# Swapping residues in a minibinder against a Rathayibacter DUF6966 protein

The target is a DUF6966 domain-containing protein from Rathayibacter, possibly just one domain of it.

Target sequence: MSIDIMRETLRSLEELFISGKDNFWASVMHSLLNELDASLHPEDISNLSRKIIHMYGGMGTFGDAIIYSNGKYPRELNNDLSLLRTQLYKIANHLA

Starting binder: MEEYERFLRFLERLAERFERDPSATSNEEILEEVIREVRKYVSPEKAEAFRQHARVLLRFAARRGPEGIREFLRVVGELVLFFLN

A model of the two together, with the target as the first chain:
């Protein structure tokens, strides 16, 4: 498995958070993309993958992130977020 | 794995057709062709789960134009691995 699926998943998440006007999580996804693109060795990918995994359990916020727009719950965006978040977790566990 | 190799050859043919005429096939048609092929190898439940994940990736990839669709077709070859037995 290559890093291409991780890159595409992170790009989709960044665009999703931008669409939902969540600047904090959009910037986190952008930073992870920069780290992925700057990786030179397999150990860099493994370390980044473990960092991503910790965002779900140890950090306590990404796993629970919800998009609200003007006090509303945009259902389609949050459904997409759920799918991409699950996908990213699976990819990170595979690459760690 | 023989099934995975068949799926990859299918994706190569689809990508070649897309390159010859990117406007001939809609995003929905691309997705349906991919899903039709995946259903040959996995249960209906796994094919539907794959559809849900692939549809989201395609939606965002399509925003980037033909280049995004090309990237999508390359990436679904990796995505399917999470749904094969």

All structures and binding effects here are computed, and only experiments could confirm them.

## 1. L57I + F60Y

Binder Leu57 only grazes the target, while Phe60 rests against target Ser12, Glu15 and Leu16. What follows from branching the first closer to its backbone and giving the second a hydroxyl?

Prediction: The mutant is strongly disfavored by the calculation. Ile57 meets target Glu8 and Tyr60 hydrogen-bonds to Asp80, but binder Arg64 loses its salt bridge to target Glu15. Disturbed neighbors may outweigh the gains.

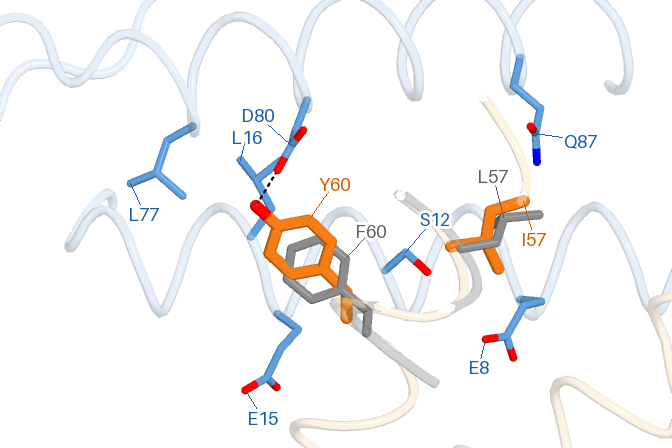
L57I + F60Y near target Glu8, Ser12, Glu15, Leu16 and Asp80, with old side chains gray, new ones orange and target residues blue. These views use one predicted model apiece and draw its polar contacts as dashes; the text follows the consensus of the predictions, so the two can differ.

## 2. E2S + E71A

Binder Glu2 has no steady target contact. Glu71 forms a salt bridge with target Arg11 but sits near the like-charged Glu8. How does removing both acids play out?

Prediction: The modelled interface improves, making this mutant the current lead. Ser2 stays clear, Ala71 barely reaches target Glu8, and binder Leu57 now packs against that glutamate. Relieving repulsion may be worth more than the salt bridge.

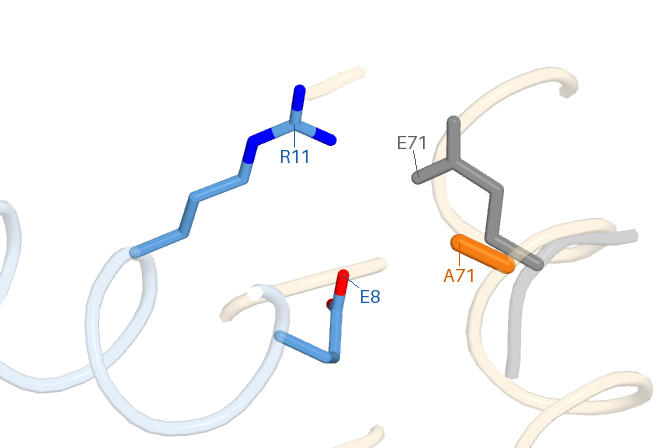
E71A beside target Glu8 and Arg11.

## 3. V75F + L79F

Binder Val75 contacts target Asp4, Ile5 and Glu8, and Leu79 contacts Ile5 and Gln87. What do two aromatic rings do here?

Prediction: This mutant scores far below the current lead and yields no reliable bound structure. Crowding around target Ile5 is a plausible cause.

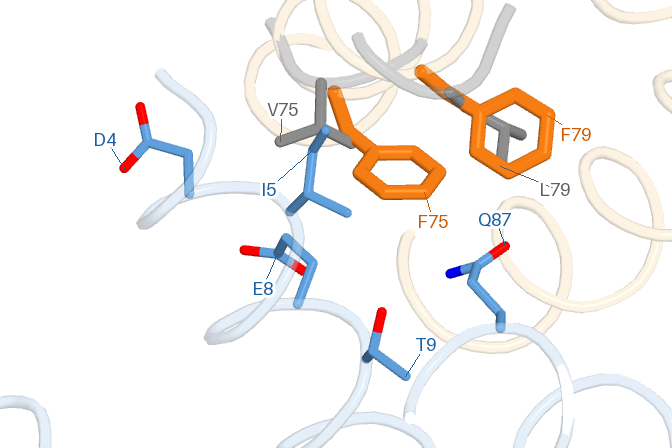
V75F + L79F among target Asp4, Ile5, Glu8 and Gln87.

## 4. H53K + F82Y

Binder His53 lies against target Leu83 and Gln87, and Phe82 against Met1, Lys90, Ile91 and His94. How do an added charge and a hydroxyl fare?

Prediction: A much weaker binder is expected. Lys53 approaches target Lys90, probably repelling it. Tyr82 hydrogen-bonds to the backbone of target Met1 but gives up the other three partners.

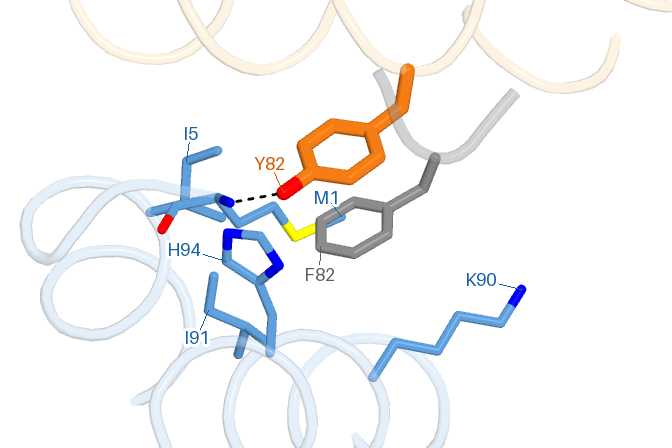
F82Y with target Met1, Lys90, Ile91 and His94.

## 5. Y4H + V75A

Binder Tyr4 makes no lasting target contact, whereas Val75 touches target Asp4, Ile5 and Glu8. What happens when both shrink?

Prediction: The calculation favors this mutant, which becomes the current lead. His4 remains off the interface. Ala75 keeps target Ile5 and Glu8, while binder Glu78 gains a hydrogen bond to the backbone of target Asp4. The smaller side chain may let the helices settle closer.

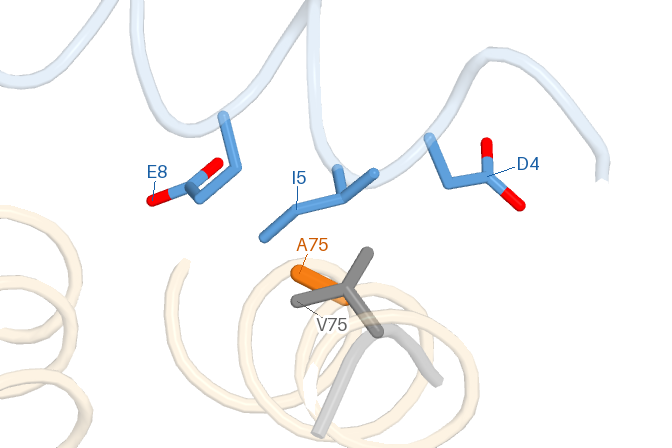
V75A facing target Asp4, Ile5 and Glu8.

## 6. R63N + A71K

Binder Arg63 hydrogen-bonds to target Ser19, and Ala71 hardly touches Glu8. What is the effect of moving a positive charge from 63 to 71?

Prediction: The mutant scores below the current lead. Asn63 loses the hydrogen bond, and Lys71 reaches target Glu8 but also nears the positive Arg11. With both charges on this patch, either sign at 71 probably meets some repulsion.

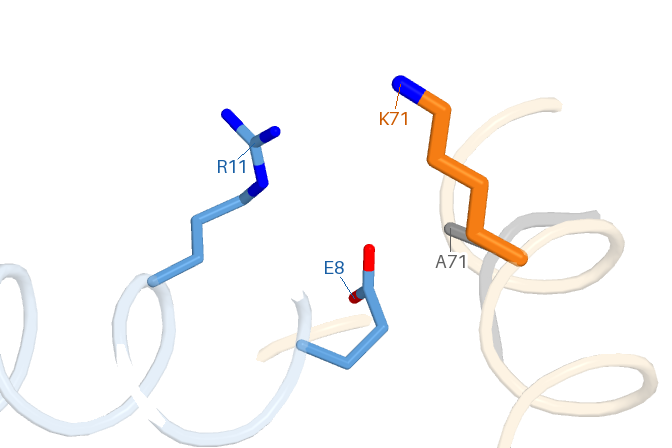
A71K near target Glu8 and Arg11.

## 7. Q52A + A75Y

Binder Gln52 skims target Leu83, and Ala75 sits against Ile5 and Glu8. How does trimming one and enlarging the other turn out?

Prediction: The modelled interface deteriorates sharply. Ala52 packs against target Leu83 and Tyr75 hydrogen-bonds to Glu8, yet binder Phe60, Arg63 and Arg74 all lose contacts. The ring may wedge the helices apart.

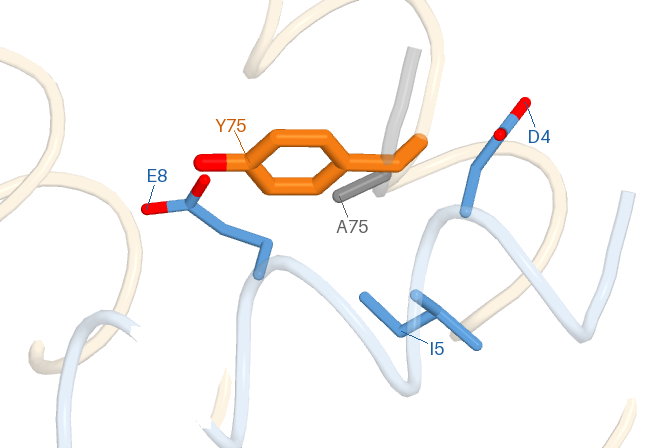
A75Y alongside target Asp4, Ile5 and Glu8.

## 8. H53F + E78L

Binder His53 touches target Leu83 and hydrogen-bonds to Gln87. Glu78 hydrogen-bonds to target Ser2 and the backbone of Asp4 and Ile5, though close to Asp4's negative charge. What if both become hydrophobic?

Prediction: The calculation heavily disfavors the pair. Phe53 covers target Leu83, Leu84 and Gln87, but Leu78 retains only packing with Ser2. Glutamate likely caps the exposed backbone NH groups at the start of the target's helix, which leucine cannot do.

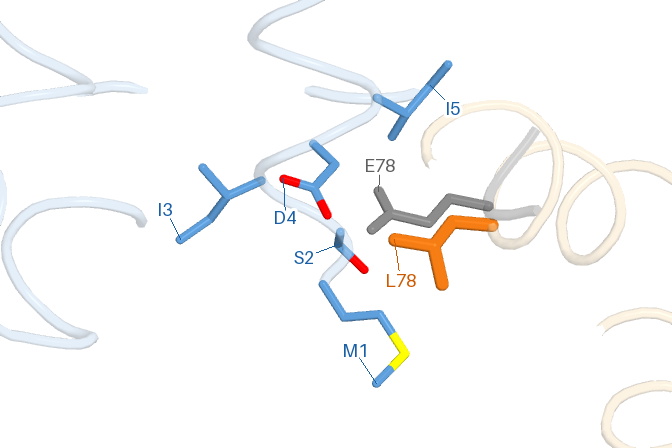
E78L at target residues Met1 through Ile5.

## 9. R63N + L79V

Binder Arg63 bonds to target Ser19, and Leu79 spans Ile5 and Gln87. What comes of shortening both?

Prediction: The mutant falls far below the current lead in score, with no trustworthy binding arrangement. Both side chains may need their reach, though their effects cannot be separated.

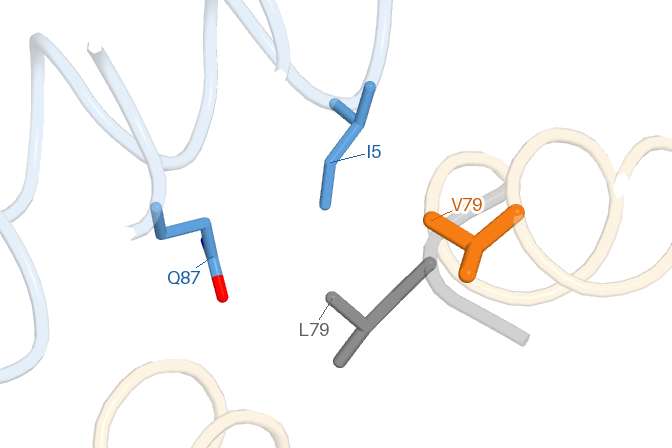
L79V with target Ile5 and Gln87.

## 10. R74K + E78M

Binder Arg74 leans on target Asp4, and Glu78 hydrogen-bonds to the start of the same helix. How do lysine and methionine compare?

Prediction: Binding is expected to be far weaker. Lys74 still touches target Asp4, and Met78 packs against Met1, Ser2 and Ile5 without hydrogen bonds. Losing the helix cap is again the likely cost.

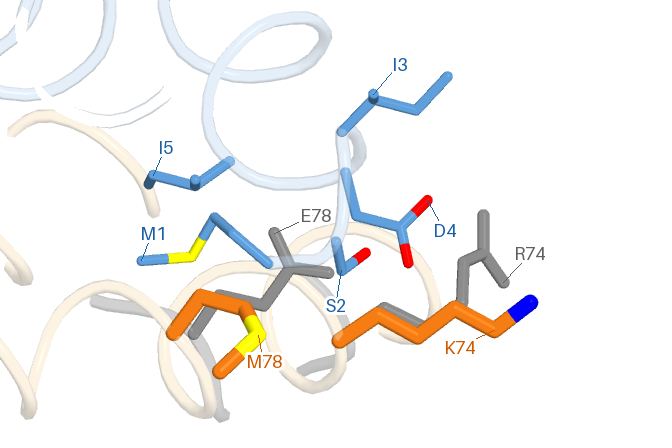
R74K + E78M around target Ser2, Asp4 and Ile5.

## 11. F60K + A71H

Binder Phe60 covers target Ser12, Glu15, Leu16 and Asp80, while Ala71 just brushes Glu8. What results from lysine near those acids and a ring at 71?

Prediction: The mutant is strongly disfavored, and the calculation cannot place it reliably. Lysine probably replaces the broad nonpolar face of phenylalanine poorly, though His71 could contribute.

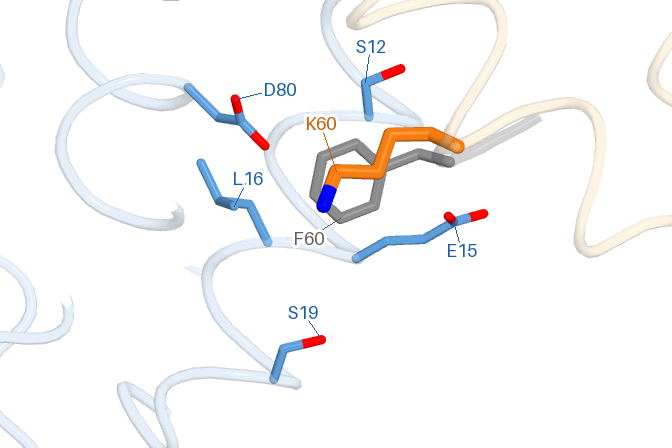
F60K near target Ser12, Glu15, Leu16 and Asp80.

## 12. D21N + V56G

Binder Asp21, in a loop, has no stable target contact. Val56 nestles against target Asp80 and Leu84. What do a neutral amide and a glycine change?

Prediction: The modelled interface deteriorates greatly. Asn21 stays uninvolved, and Gly56 scarcely touches target Ser12 and Asp80. Glycine likely leaves a hollow and loosens the binder's helix.

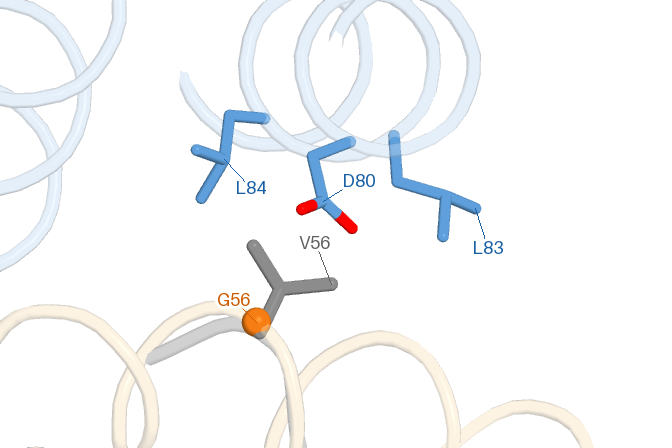
V56G opposite target Asp80, Leu83 and Leu84.

## 13. L79V + F82L

Binder Leu79 meets target Ile5 and Gln87, and Phe82 meets Lys90, Ile91 and His94. How do smaller hydrophobic residues perform?

Prediction: This mutant is expected to be a much weaker binder. Val79 keeps only target Ile5, and Leu82 makes merely glancing contacts. Both seem too small to fill this site.

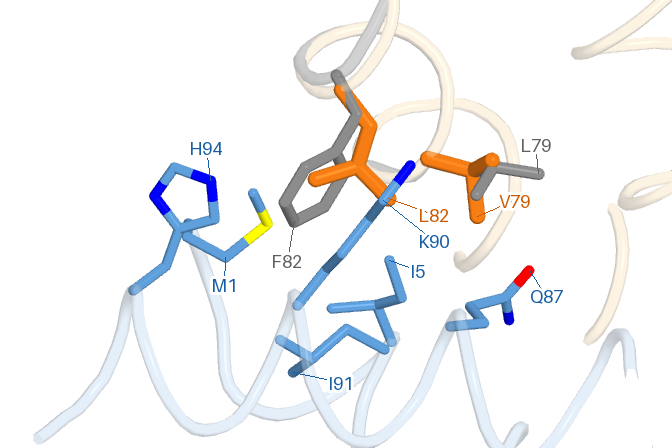
L79V + F82L among target Ile5, Gln87, Lys90, Ile91 and His94.

## 14. H4L + E78L

Binder His4 has no steady target partner, while Glu78 bonds to target Ser2 and the nearby backbone. What does leucine do at each?

Prediction: The mutant scores far below the current lead. Leu4 makes no steady contact either, and Leu78 packs against target Met1, Ser2 and Ile5 without hydrogen bonds. With the other swap off the interface, this points more directly to the lost cap.

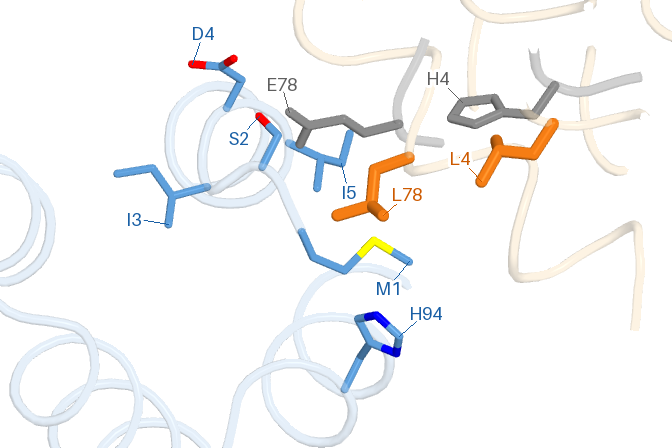
H4L + E78L, with target Met1 through Ile5 and His94.

## 15. L57F + A71E

Binder Leu57 packs against target Glu8, which Ala71 barely reaches. What follows from adding a ring and restoring the original acid?

Prediction: The calculation disfavors this mutant by a wide margin. Phe57 touches target Ile5, Glu8, Thr9 and Leu84, but binder Phe60, Ala75 and Leu79 lose contacts. Glu71 regains both its bridge to target Arg11 and its proximity to Glu8. Crowding and repulsion may both contribute.

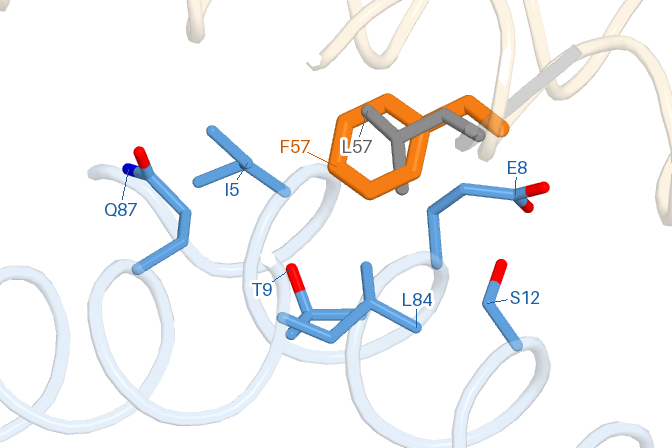
L57F near target Ile5, Glu8, Thr9 and Leu84.

## 16. L57I + F82K

Binder Leu57 touches target Glu8, and Phe82 lies on Lys90, Ile91 and His94. How do an isomer at 57 and a charge at 82 fare?

Prediction: The mutant is heavily disfavored, with no dependable model of the complex. Lys82 would trade aromatic packing for a like charge near target Lys90, and Ile57 may share the blame.

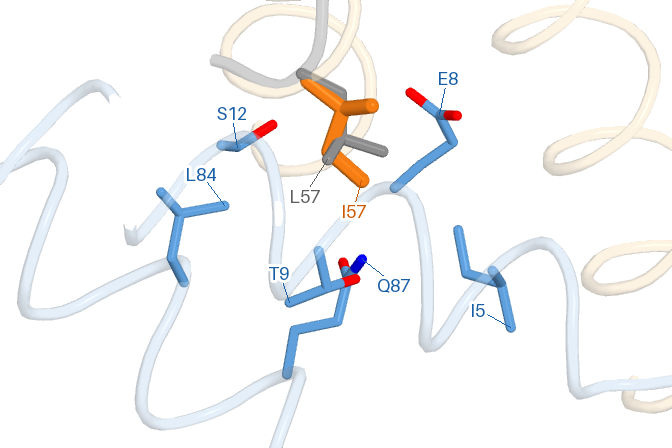
L57I with target Ile5, Glu8, Thr9 and Leu84.

## 17. H53V + V80I

Binder His53 touches target Leu83 and hydrogen-bonds to Gln87, while Val80 has no steady target contact. What do valine and isoleucine bring?

Prediction: A stronger binder is expected, and this mutant becomes the current lead. Val53 packs against target Gln87 without the hydrogen bond, and Ile80 stays off the interface. Binder Gln52 and Leu57 gain packing with target Leu83 and Leu84, respectively. Compact valine may allow a closer fit, or Ile80 may help within the binder.

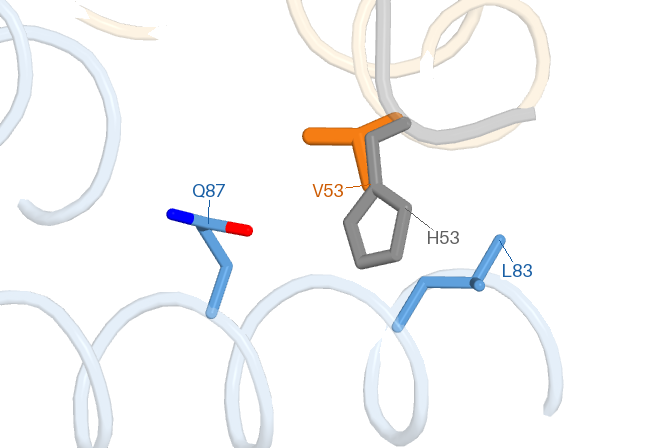
H53V beside target Leu83 and Gln87.

## What the predictions favor

The best design carries E2S + Y4H + H53V + E71A + V75A + V80I and scores far above the starting binder, with a confidently predicted interface.

Final binder: MSEHERFLRFLERLAERFERDPSATSNEEILEEVIREVRKYVSPEKAEAFRQVARVLLRFAARRGPEGIRAFLRAVGELILFFLN

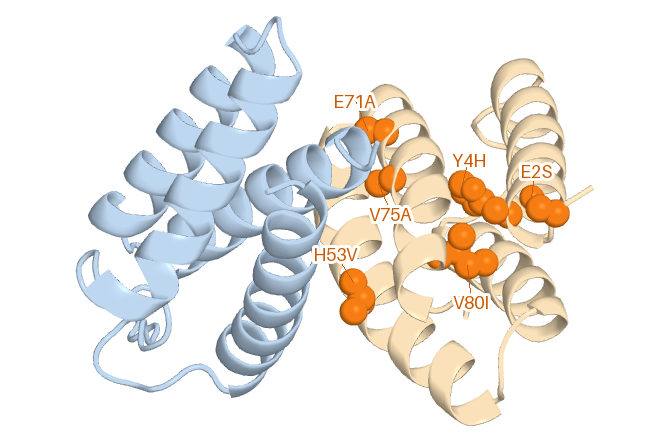
The final complex, with the target pale blue, the binder pale orange and side chains changed from the start as orange spheres.

Because the swaps come in pairs, each position's preference is an inference. The binder's third and fourth helices carry the interface. On the third, the predictions favor compact valines at 53 and 56, facing target Gln87 and Leu84, with Leu57 beside them and Phe60 over target Leu16. Binder Arg59 and Arg64, never varied, form salt bridges with target acids, and Arg63 reaches target Ser19.

On the fourth helix, they favor small, neutral residues at 71 and 75, and Glu78 to cap the target's first helix. Binder Leu79 spans target Ile5 and Gln87, while Phe82 covers Lys90, Ile91 and His94.

The calculations argue against charge at 71, rings at 57 or 75, hydrophobic replacements for Glu78, lysine near target Lys90, and shrinking 56, 79 or 82. Extra contacts at one position count for little when its neighbors lose theirs.